The starting design is a nanobody that grips one face of a pentapeptide repeat-containing protein, a target whose repeats stack into a coil. How does it sit? Mostly through its second and third binding loops. In the second, the binder's Arg50 forms a salt bridge with the target's Glu110, Lys54 forms one with Glu30, and Arg56 hydrogen-bonds to the target backbone at Tyr90 and Glu110. In the third, Arg98 also pairs with Glu110, Arg100 lies on Tyr90, and Lys103 reaches Trp109 and Glu149. Val33, from the first loop, and Val52 rest on Tyr90 too. Structures and outcomes here are all computed, with each variant judged from its modelled complex; nothing has been measured. Numbers simply count along each chain.

Target sequence: MEGNLNRKFDLHKKWVETIGKEGEMLKLDEVDLRSFDLSGILLEQAYLIECIFDHLRLENIDFHTSLLASSTFKNAYLDKCDFYKSDLRYTDFSNCVIKNSRFSKGDCWEAIFRNAYLLDCNLINVSFYLTDFSWARLENIDISVATFEETLLGGVTLKNIKGIEEAHIKSINIGTLEKPILLKSDEAKKWMLEKCEVSG

Starting binder sequence: QVQLVESGGGLVQAGGSLRLSCAASGITLKRSVSAWYRQDPGKQRALVARIVTKRRIYYDDSVKGRFTISRDNAKNTVHLQMNSLKPEDTAVYYCNARPRYMKEQYWGQGTQVTVSS

Predicted complex (target, then binder):
């Protein structure tokens, strides 16, 4: 099993490096990766659906353009990770610490960031439909041109957020899924501006 | 044409169990978010349990530990195992499904659950 996975990683590396001419694209479905050291493993442009990365320490991992739908990263530590243009629908980043990471142009439809701490992250042009940031702490974050629709922000801490005026804020939910309190358009933007603490 | 058909409702004594089933056609439940809702007379439908994947499941606080939602992808069915039933669990229960790639959702016609004291 483990040796077979290492062979898949090697084939994927060749596939990426030859732009699809050699090797084989990594396709993992419902794979538990918690026992693996992913350092130096190429994970960009990969199929990684419903995989488990929980509790891992992920540093300098490139996931750009990967299909990560329904994968979990619960209680993980992420630093300098790249999710550019990644499919993050239904992912679970609950209780993560996420630093210096890029999510720009990602799709976070119904992704969970409950109780997560995001620091120095790029969220430019991300889709946040029903994304759950309940009790999350977002600090030094750029959300320019990101889309918010029924995005859960109950109990969120916002500090030094750039791009609120440039974001497409259709609605936010400052309640819960079960008992929503929806704020729309200008009211949502006003709430976010008032909630946001500016670093002095 | 999407169709959701519930079965397994009925009358049961308090403390008993029931298993609700929902058979789907026209959609693949593996690629859908499935749920059970309940409706009391004169009220809006309320979420009871919701399954996205076998590892991402939500339960209303009133049923945690007593109810279990599951999905059988081979049979294209979703189930609600209802244990330790109480009279306040009496309601019409509805199956709900939404393909993950769409905002449109589909409903069954409902099945009555009645729990006598």
């Amino acid at each position: 099993m483990e040796g077979n996975l290492n062979r898949k990683f090697d084939l994927h590396k060749k596939w990426v490096e030859t732009i699809g001419k050699e090797g084989e694209m990594l396709k993992l479905d419902e794979v538990d990766l918690r026992s693996f050291d992913l350092s130096g493993i190429l994970l960009e442009q990969a199929y990684l659906i419903e995989c488990i990365f929980d509790h891992l320490r992920l540093e300098n991992i490139d996931f750009h353009t990967s299909l990560l739908a329904s994968s979990t990263f619960k209680n993980a530590y992420l630093d300098k990770c790249d999710f550019y243009k990644s499919d993050l629908r239904y992912t679970d980043f609950s209780n993560c610490v996420i630093k210096n990471s890029r999510f720009s142009k990602g799709d976070c439809w119904e992704a969970i960031f409950r109780n997560a701490y995001l620091l120095d992250c790029n969220l430019i042009n991300v889709s946040f439909y029903l994304t759950d940031f309940s009790w999350a702490r977002l600090e030094n974050i750029d959300i320019s041109v990101a889309t918010f629709e029924e995005t859960l922000l109950g109990g969120v801490t916002l500090k030094n957020i750039k791009g609120i005026e440039e974001a497409h804020i259709k609605s936010i939910n400052i309640g819960t899924l079960e008992k929503p309190i929806l704020l729309k358009s200008d009211e949502a933007k006003k709430w976010m501006l008032e909630k946001c603490e500016v670093s002095g | 044409q999407v169709q959701l058909v519930e079965s397994g409702g009925g009358l049961v004594q308090a403390g008993g169990s029931l298993r609700l089933s929902c058979a789907a056609s026209g959609i693949t439940l593996k690629r859908s978010v499935s749920a059970w809702y309940r409706q009391d007379p004169g009220k809006q439908r309320a979420l009871v349990a919701r399954i996205v994947t076998k590892r991402r499941i939500y339960y209303d606080d009133s049923v945690k530990g007593r109810f279990t939602i599951s999905r059988d992808n081979a049979k294209n069915t979703v189930h609600l195992q209802m244990n330790s039933l109480k009279p306040e669990d009496t309601a019409v229960y509805y199956c709900n499904a939404r393909p993950r790639y769409m905002k449109e959702q589909y409903w069954g016609q409902g099945t009555q659950v009645t729990v006598s004291s």

## Trial 1: positions 56 and 101

Is it true, as a colleague thinks, that the p.Arg56Gly + p.Tyr101Ile variant of the binder binds the target more poorly than the starting design? Yes, the colleague is right: weaker binding is predicted, and the start remains the working design. Arg56 hydrogen-bonds to the target backbone at Tyr90 and Glu110 and lies against Tyr90 and Ile112, while Tyr101 covers the target's Arg89. With Gly56 and Ile101, the model finds no placement it can trust. Glycine has no side chain to replace arginine's bonds, which probably hurts, though the pair cannot be separated.

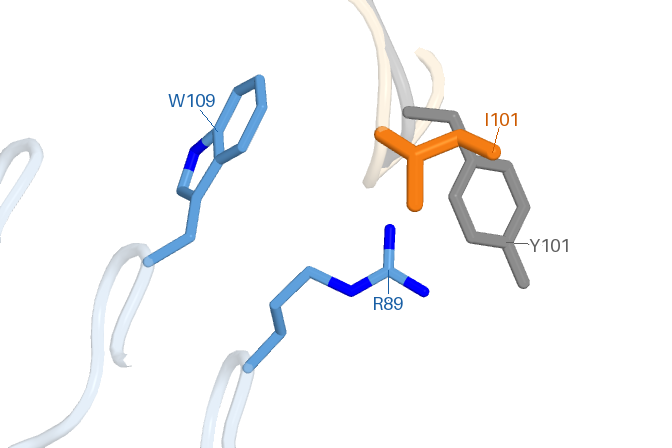
The binder's p.Tyr101Ile substitution, old side chain gray and new one orange, near the target's Arg89 and Trp109 in blue. Only one of the repeated predictions is pictured each time, with dashes for its possible hydrogen bonds; the description keeps to bonds found in a majority of the models.

## Trial 2: positions 52, 54 and 100

Imagine a binder that differs from the working design only by p.Val52Ala + p.Lys54Asp + p.Arg100Gln. How would its affinity compare? Lower, the prediction says, so the working design stays. Val52 and Arg100 both rest on the target's Tyr90, with a hydrogen bond from Arg100's backbone, and Lys54 pairs with Glu30. None of these contacts can be placed reliably in the variant. One likely problem is charge: Asp54 would set a negative group where a positive one met Glu30. The trial does not show how much each substitution matters.

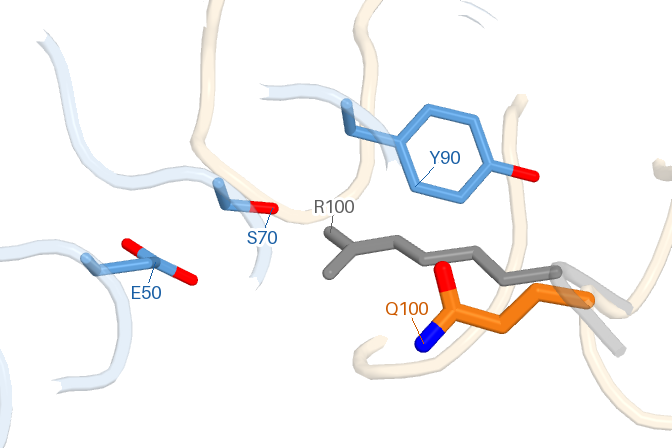
The binder's p.Arg100Gln substitution near the target's Glu50, Ser70 and Tyr90.

## Trial 3: positions 33 and 55

Might the p.Val33Ser + p.Arg55Val variant be expected to bind the target more poorly? Yes, poorer binding is expected, and the working design is unchanged. Val33, in the first loop, sits on the target's Tyr90; Arg55, in the second, lies along Ile52. The variant yields no dependable pose. Serine is more polar than valine and probably suits the tyrosine ring less well, but the blame could equally lie with position 55.

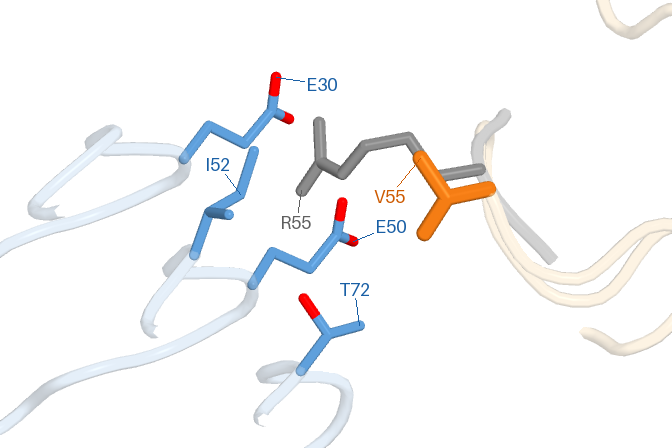
The binder's p.Arg55Val substitution near the target's Glu30, Glu50, Ile52 and Thr72.

## Trial 4: positions 31, 53 and 102

Thinking about p.Arg31His + p.Thr53Asn + p.Met102Ser for the binder: worth it? Probably, yes. A gain in binding is predicted, and this triple variant becomes the working design. Yet the new side chains do little themselves. His31, like Arg31, has no steady partner; Asn53 only grazes the target's Glu50 and Ser70, where Thr53 had rested on Glu50; Ser102 touches Trp109 as lightly as Met102 did. The new contacts are elsewhere: the binder's Leu47 meets Glu178, Arg50 meets Leu177, and Arg56 adds a salt bridge with Glu110. Why these substitutions should bring that about, the contacts do not say.

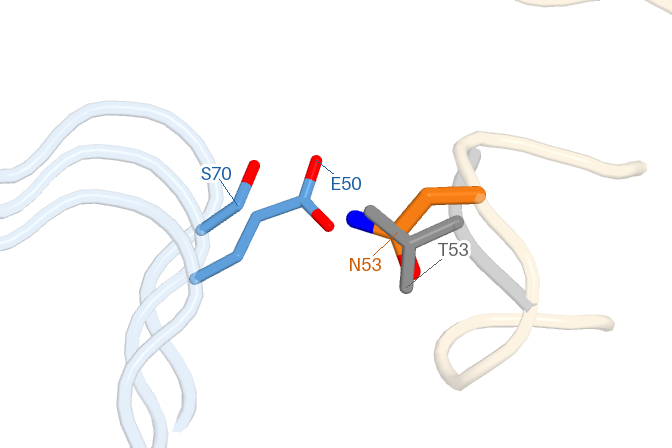
The binder's p.Thr53Asn substitution near the target's Glu50 and Ser70.

## Trial 5: position 56

What change in predicted affinity results from p.Arg56Lys? Predicted affinity falls, and by a large margin, so Arg56 stays. It now bonds to the target backbone at Tyr90 and Glu110, pairs with Glu110's side chain, and lies against Tyr90 and Ile112. With Lys56 the model offers no convincing pose. Lysine keeps the positive charge, so charge alone seems not to be enough; arginine's broader head group can hold several hydrogen bonds at once, which is probably what counts. Here a single substitution carries the whole effect.

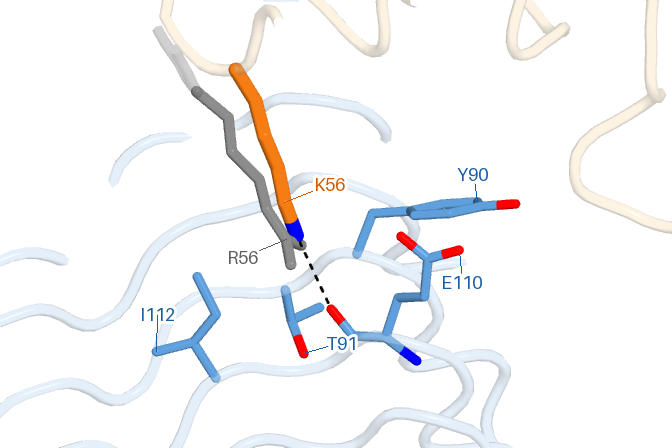
The binder's p.Arg56Lys substitution near the target's Tyr90, Thr91, Glu110 and Ile112.

## Trial 6: position 55

Would ordering p.Arg55Ser give a better binder than the working design? No, a worse one is predicted, and Arg55 is kept. In this pose Arg55 hydrogen-bonds to the backbone of the target's Glu50 and to Thr72, and lies on Ile52. Ser55 leaves the model without a settled arrangement. Serine is much shorter, so it probably cannot span the same contacts.

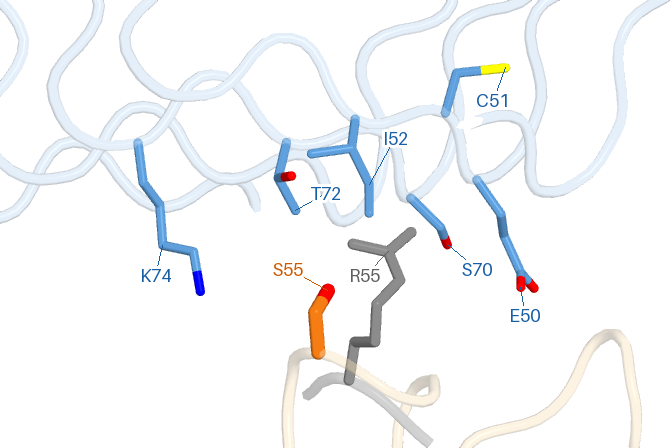
The binder's p.Arg55Ser substitution near the target's Glu50, Cys51, Ile52, Ser70, Thr72 and Lys74.

## Trial 7: position 100

Does the p.Arg100Tyr variant bind more poorly than the working design, as a colleague might suspect? No, stronger binding is predicted, and Tyr100 is carried forward. Arg100 touched only the target's Tyr90. Tyr100 lies against Ile49, Ala69, Ser70 and Tyr90, hydrogen-bonds to Ser70, and makes a backbone hydrogen bond to Arg89. The whole pose shifts: the binder's Lys30 and His31 now engage Asp29 and Asn53 meets Glu50, while Leu47, Arg50 and Arg56 each give up a packing contact. An aromatic ring with one polar group probably suits this mixed patch better than a charged chain.

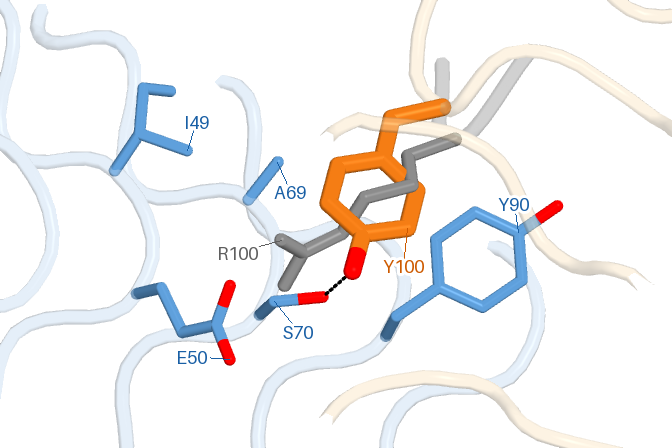
The binder's p.Arg100Tyr substitution, with the old binder laid onto the new pose, near the target's Ile49, Glu50, Ala69, Ser70 and Tyr90.

## Trial 8: positions 55, 100 and 103

Picture the working design with p.Arg55Gly + p.Tyr100Phe + p.Lys103Tyr. How would its affinity compare? Roughly unchanged, by prediction, so the working design stays. Gly55 loses the contact with the target's Ile52. Phe100 keeps the packing and the backbone bond to Arg89, adds Glu50, but drops the hydrogen bond to Ser70. Tyr103 stays on Trp109 and gains Arg89 and a hydrogen bond to Asp107. Perhaps these gains and losses cancel; the trio cannot show which matter.

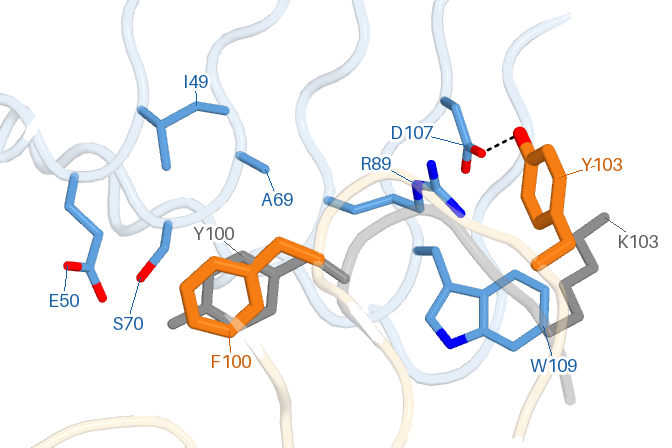
The binder's p.Tyr100Phe and p.Lys103Tyr substitutions near the target's Ile49, Glu50, Ala69, Ser70, Arg89, Asp107 and Trp109.

## Trial 9: positions 98, 100 and 101

Might p.Arg98Lys + p.Tyr100Asp + p.Tyr101Phe be expected to weaken binding? Yes, much poorer binding is expected, and the working design holds. Before the change, Arg98 lies on the target's Trp109, Tyr100 fills the patch around Ile49, Ala69, Ser70 and Tyr90, and Tyr101 makes a backbone bond to Arg89. Afterwards, no trustworthy pose remains. Asp100 swaps a ring for a small charged group, a likely poor match for a partly greasy patch, though the other two changes may contribute.

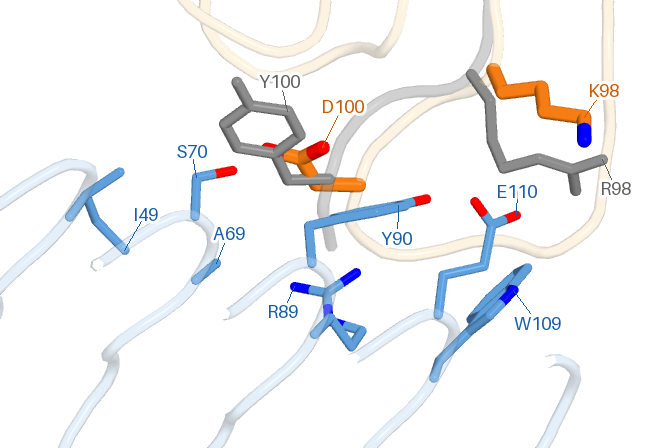
The binder's p.Tyr100Asp and p.Arg98Lys substitutions near the target's Ile49, Ala69, Ser70, Arg89, Tyr90, Trp109 and Glu110.

## Trial 10: positions 50 and 54

Is p.Arg50Pro + p.Lys54Asn worth trying? Probably not; binding is predicted to fall far, and the working design is retained. Arg50 pairs with the target's Glu110 and Lys54 with Glu30. Pro50 and Asn54 hold nothing steadily. The binder's Arg98 does pick up Glu110, and Tyr100 bonds to Glu50, but Arg55 and Lys103 lose their packing. Removing two positive charges that face acids is the likely cost, with the share of each unknown.

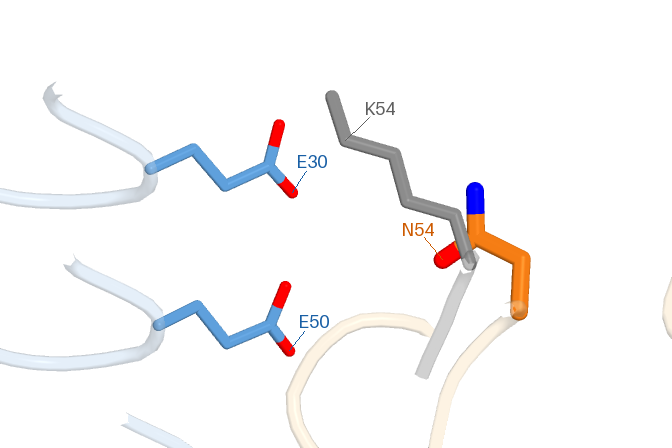
The binder's p.Lys54Asn substitution near the target's Glu30 and Glu50.

## Trial 11: positions 50, 100 and 101

How does predicted affinity change with p.Arg50Glu + p.Tyr100Gln + p.Tyr101Asn? It drops sharply, and the working design stands. At stake are Arg50's salt bridge with the target's Glu110, Tyr100's broad patch, and Tyr101's backbone bond to Arg89; the model can place none of their replacements with confidence. Glu50 would face Glu110 with like charge, a probable source of repulsion, but two aromatic rings vanish at the same time.

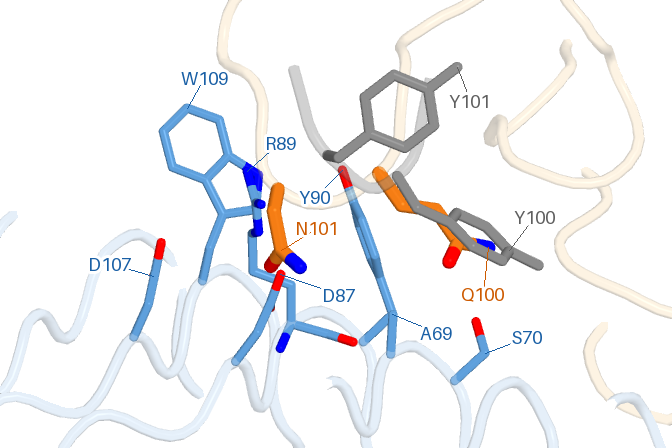
The binder's p.Tyr100Gln and p.Tyr101Asn substitutions near the target's Ala69, Ser70, Asp87, Arg89, Tyr90, Asp107 and Trp109.

## Trial 12: positions 52, 100 and 101

Would p.Val52Arg + p.Tyr100Phe + p.Tyr101Gly make a better binder to order? No, a far worse one is predicted, and nothing is carried forward. Val52 sits on the target's Tyr90, beside the contacts of Tyr100 and Tyr101, and the variant has no pose to rely on. Phe100 also appears in the evenly matched trio of trial 8, so suspicion leans towards Arg52, long and charged where a compact greasy chain sat, or Gly101, which has no side chain. That remains an inference.

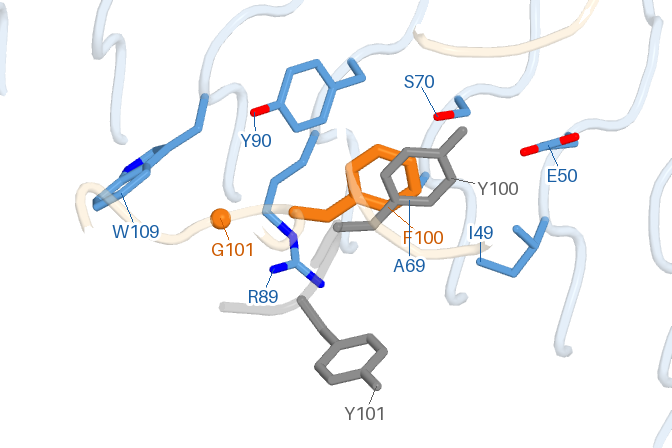
The binder's p.Tyr100Phe and p.Tyr101Gly substitutions near the target's Ile49, Glu50, Ala69, Ser70, Arg89, Tyr90 and Trp109.

## Trial 13: positions 50 and 52

Would a colleague be right that p.Arg50Lys + p.Val52Ile binds more poorly than the working design? No, much stronger binding is predicted, and the pair joins the working design. Lys50 keeps the salt bridge with the target's Glu110, and Ile52 still rests on Tyr90. Nearby, His31 now packs against Asp29, Tyr100 against Glu50 and Tyr101 against Tyr47, while Asn53, Arg55 and Lys103 lose packing. Isoleucine's slightly larger greasy surface may help against Tyr90, but the contacts do not explain so large a gain, nor divide it between the two.

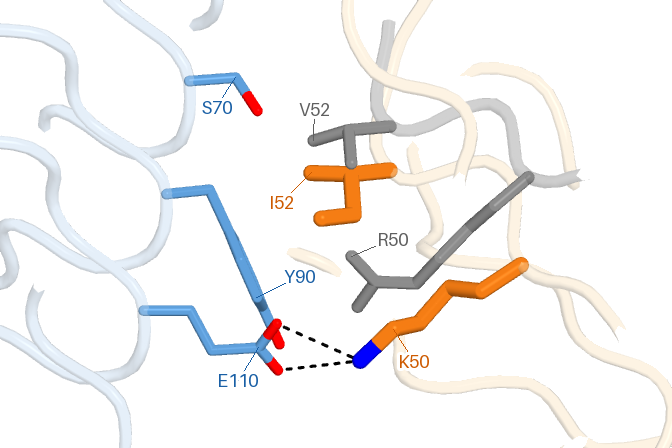
The binder's p.Val52Ile and p.Arg50Lys substitutions near the target's Ser70, Tyr90 and Glu110.

## Trial 14: position 58

Suppose only p.Tyr58Val separates a variant from the working design. How does its affinity compare? About the same, by prediction, so Tyr58 stays by default. Tyr58, in the second loop, lies on the target's Leu177; Val58 is smaller and makes no steady contact. That packing probably contributes little.

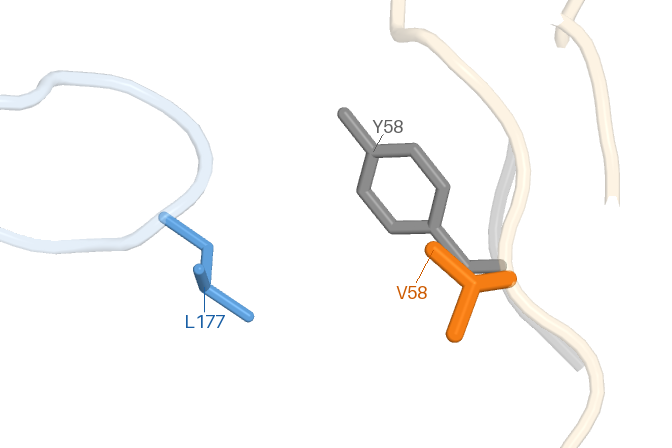
The binder's p.Tyr58Val substitution near the target's Leu177.

## Trial 15: positions 50 and 98

Might p.Lys50Val + p.Arg98Asp be expected to bind the target more poorly? Yes, far poorer binding is expected, and the working design is kept. Asp98 does find partners: a salt bridge with the target's Arg89 and contacts with Tyr90, in place of Arg98's packing on Trp109. But Val50 cannot pair with Glu110, Asn53 loses Ser70, and Arg56 loses its bond to Glu110's backbone. The lost charge at position 50 is a likely part of the fall, though position 98 changes too.

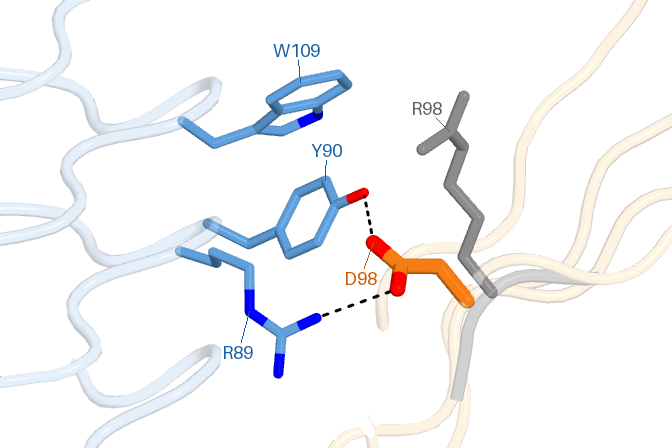
The binder's p.Arg98Asp substitution near the target's Arg89, Tyr90 and Trp109.

## The design that remains

The best design overall is the one from trial 13, with His31, Lys50, Ile52, Asn53, Tyr100 and Ser102 replacing the original residues. It is predicted to bind far better than the start.

Final binder sequence: QVQLVESGGGLVQAGGSLRLSCAASGITLKHSVSAWYRQDPGKQRALVAKIINKRRIYYDDSVKGRFTISRDNAKNTVHLQMNSLKPEDTAVYYCNARPYYSKEQYWGQGTQVTVSS

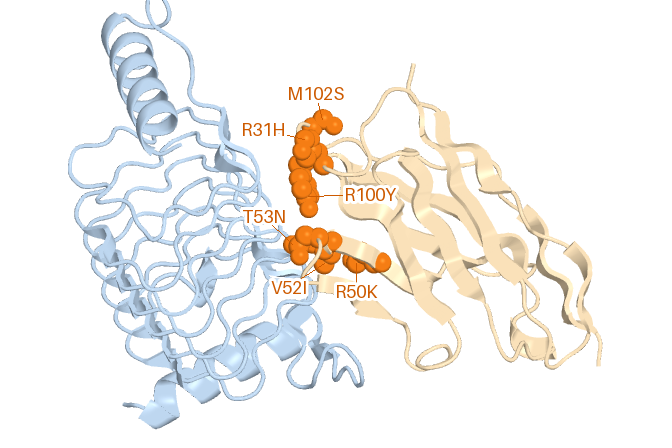
The whole final complex, target pale blue and binder pale orange, with the side chains that differ from the start as orange spheres.

## What this target wants from a binder

What do the predictions favor? At position 50, a positive side chain to meet the target's Glu110: arginine and lysine both hold that salt bridge, while proline, glutamate and valine appear only in variants that fall far. At 56, arginine specifically, since lysine alone costs a great deal. At 100, an aromatic ring over Ile49, Ala69, Ser70 and Tyr90: tyrosine alone beats arginine, phenylalanine gives mixed results in company, and aspartate and glutamine appear only in losing groups.

At 52, a compact greasy chain against Tyr90 seems best, with isoleucine in the strongest pair and alanine and arginine in losing groups. Tyr101 is worth keeping, as every group that replaces it loses, though none tests it alone. The same caution covers Val33, Lys54 and Arg98. Arg55 matters in the earlier pose, but glycine is tolerated there later, alongside two other changes. Position 58 looks free to vary.

What should be avoided? Above all, negative charge facing the target's acids, and small or charged replacements where a ring covers the patch around Ser70.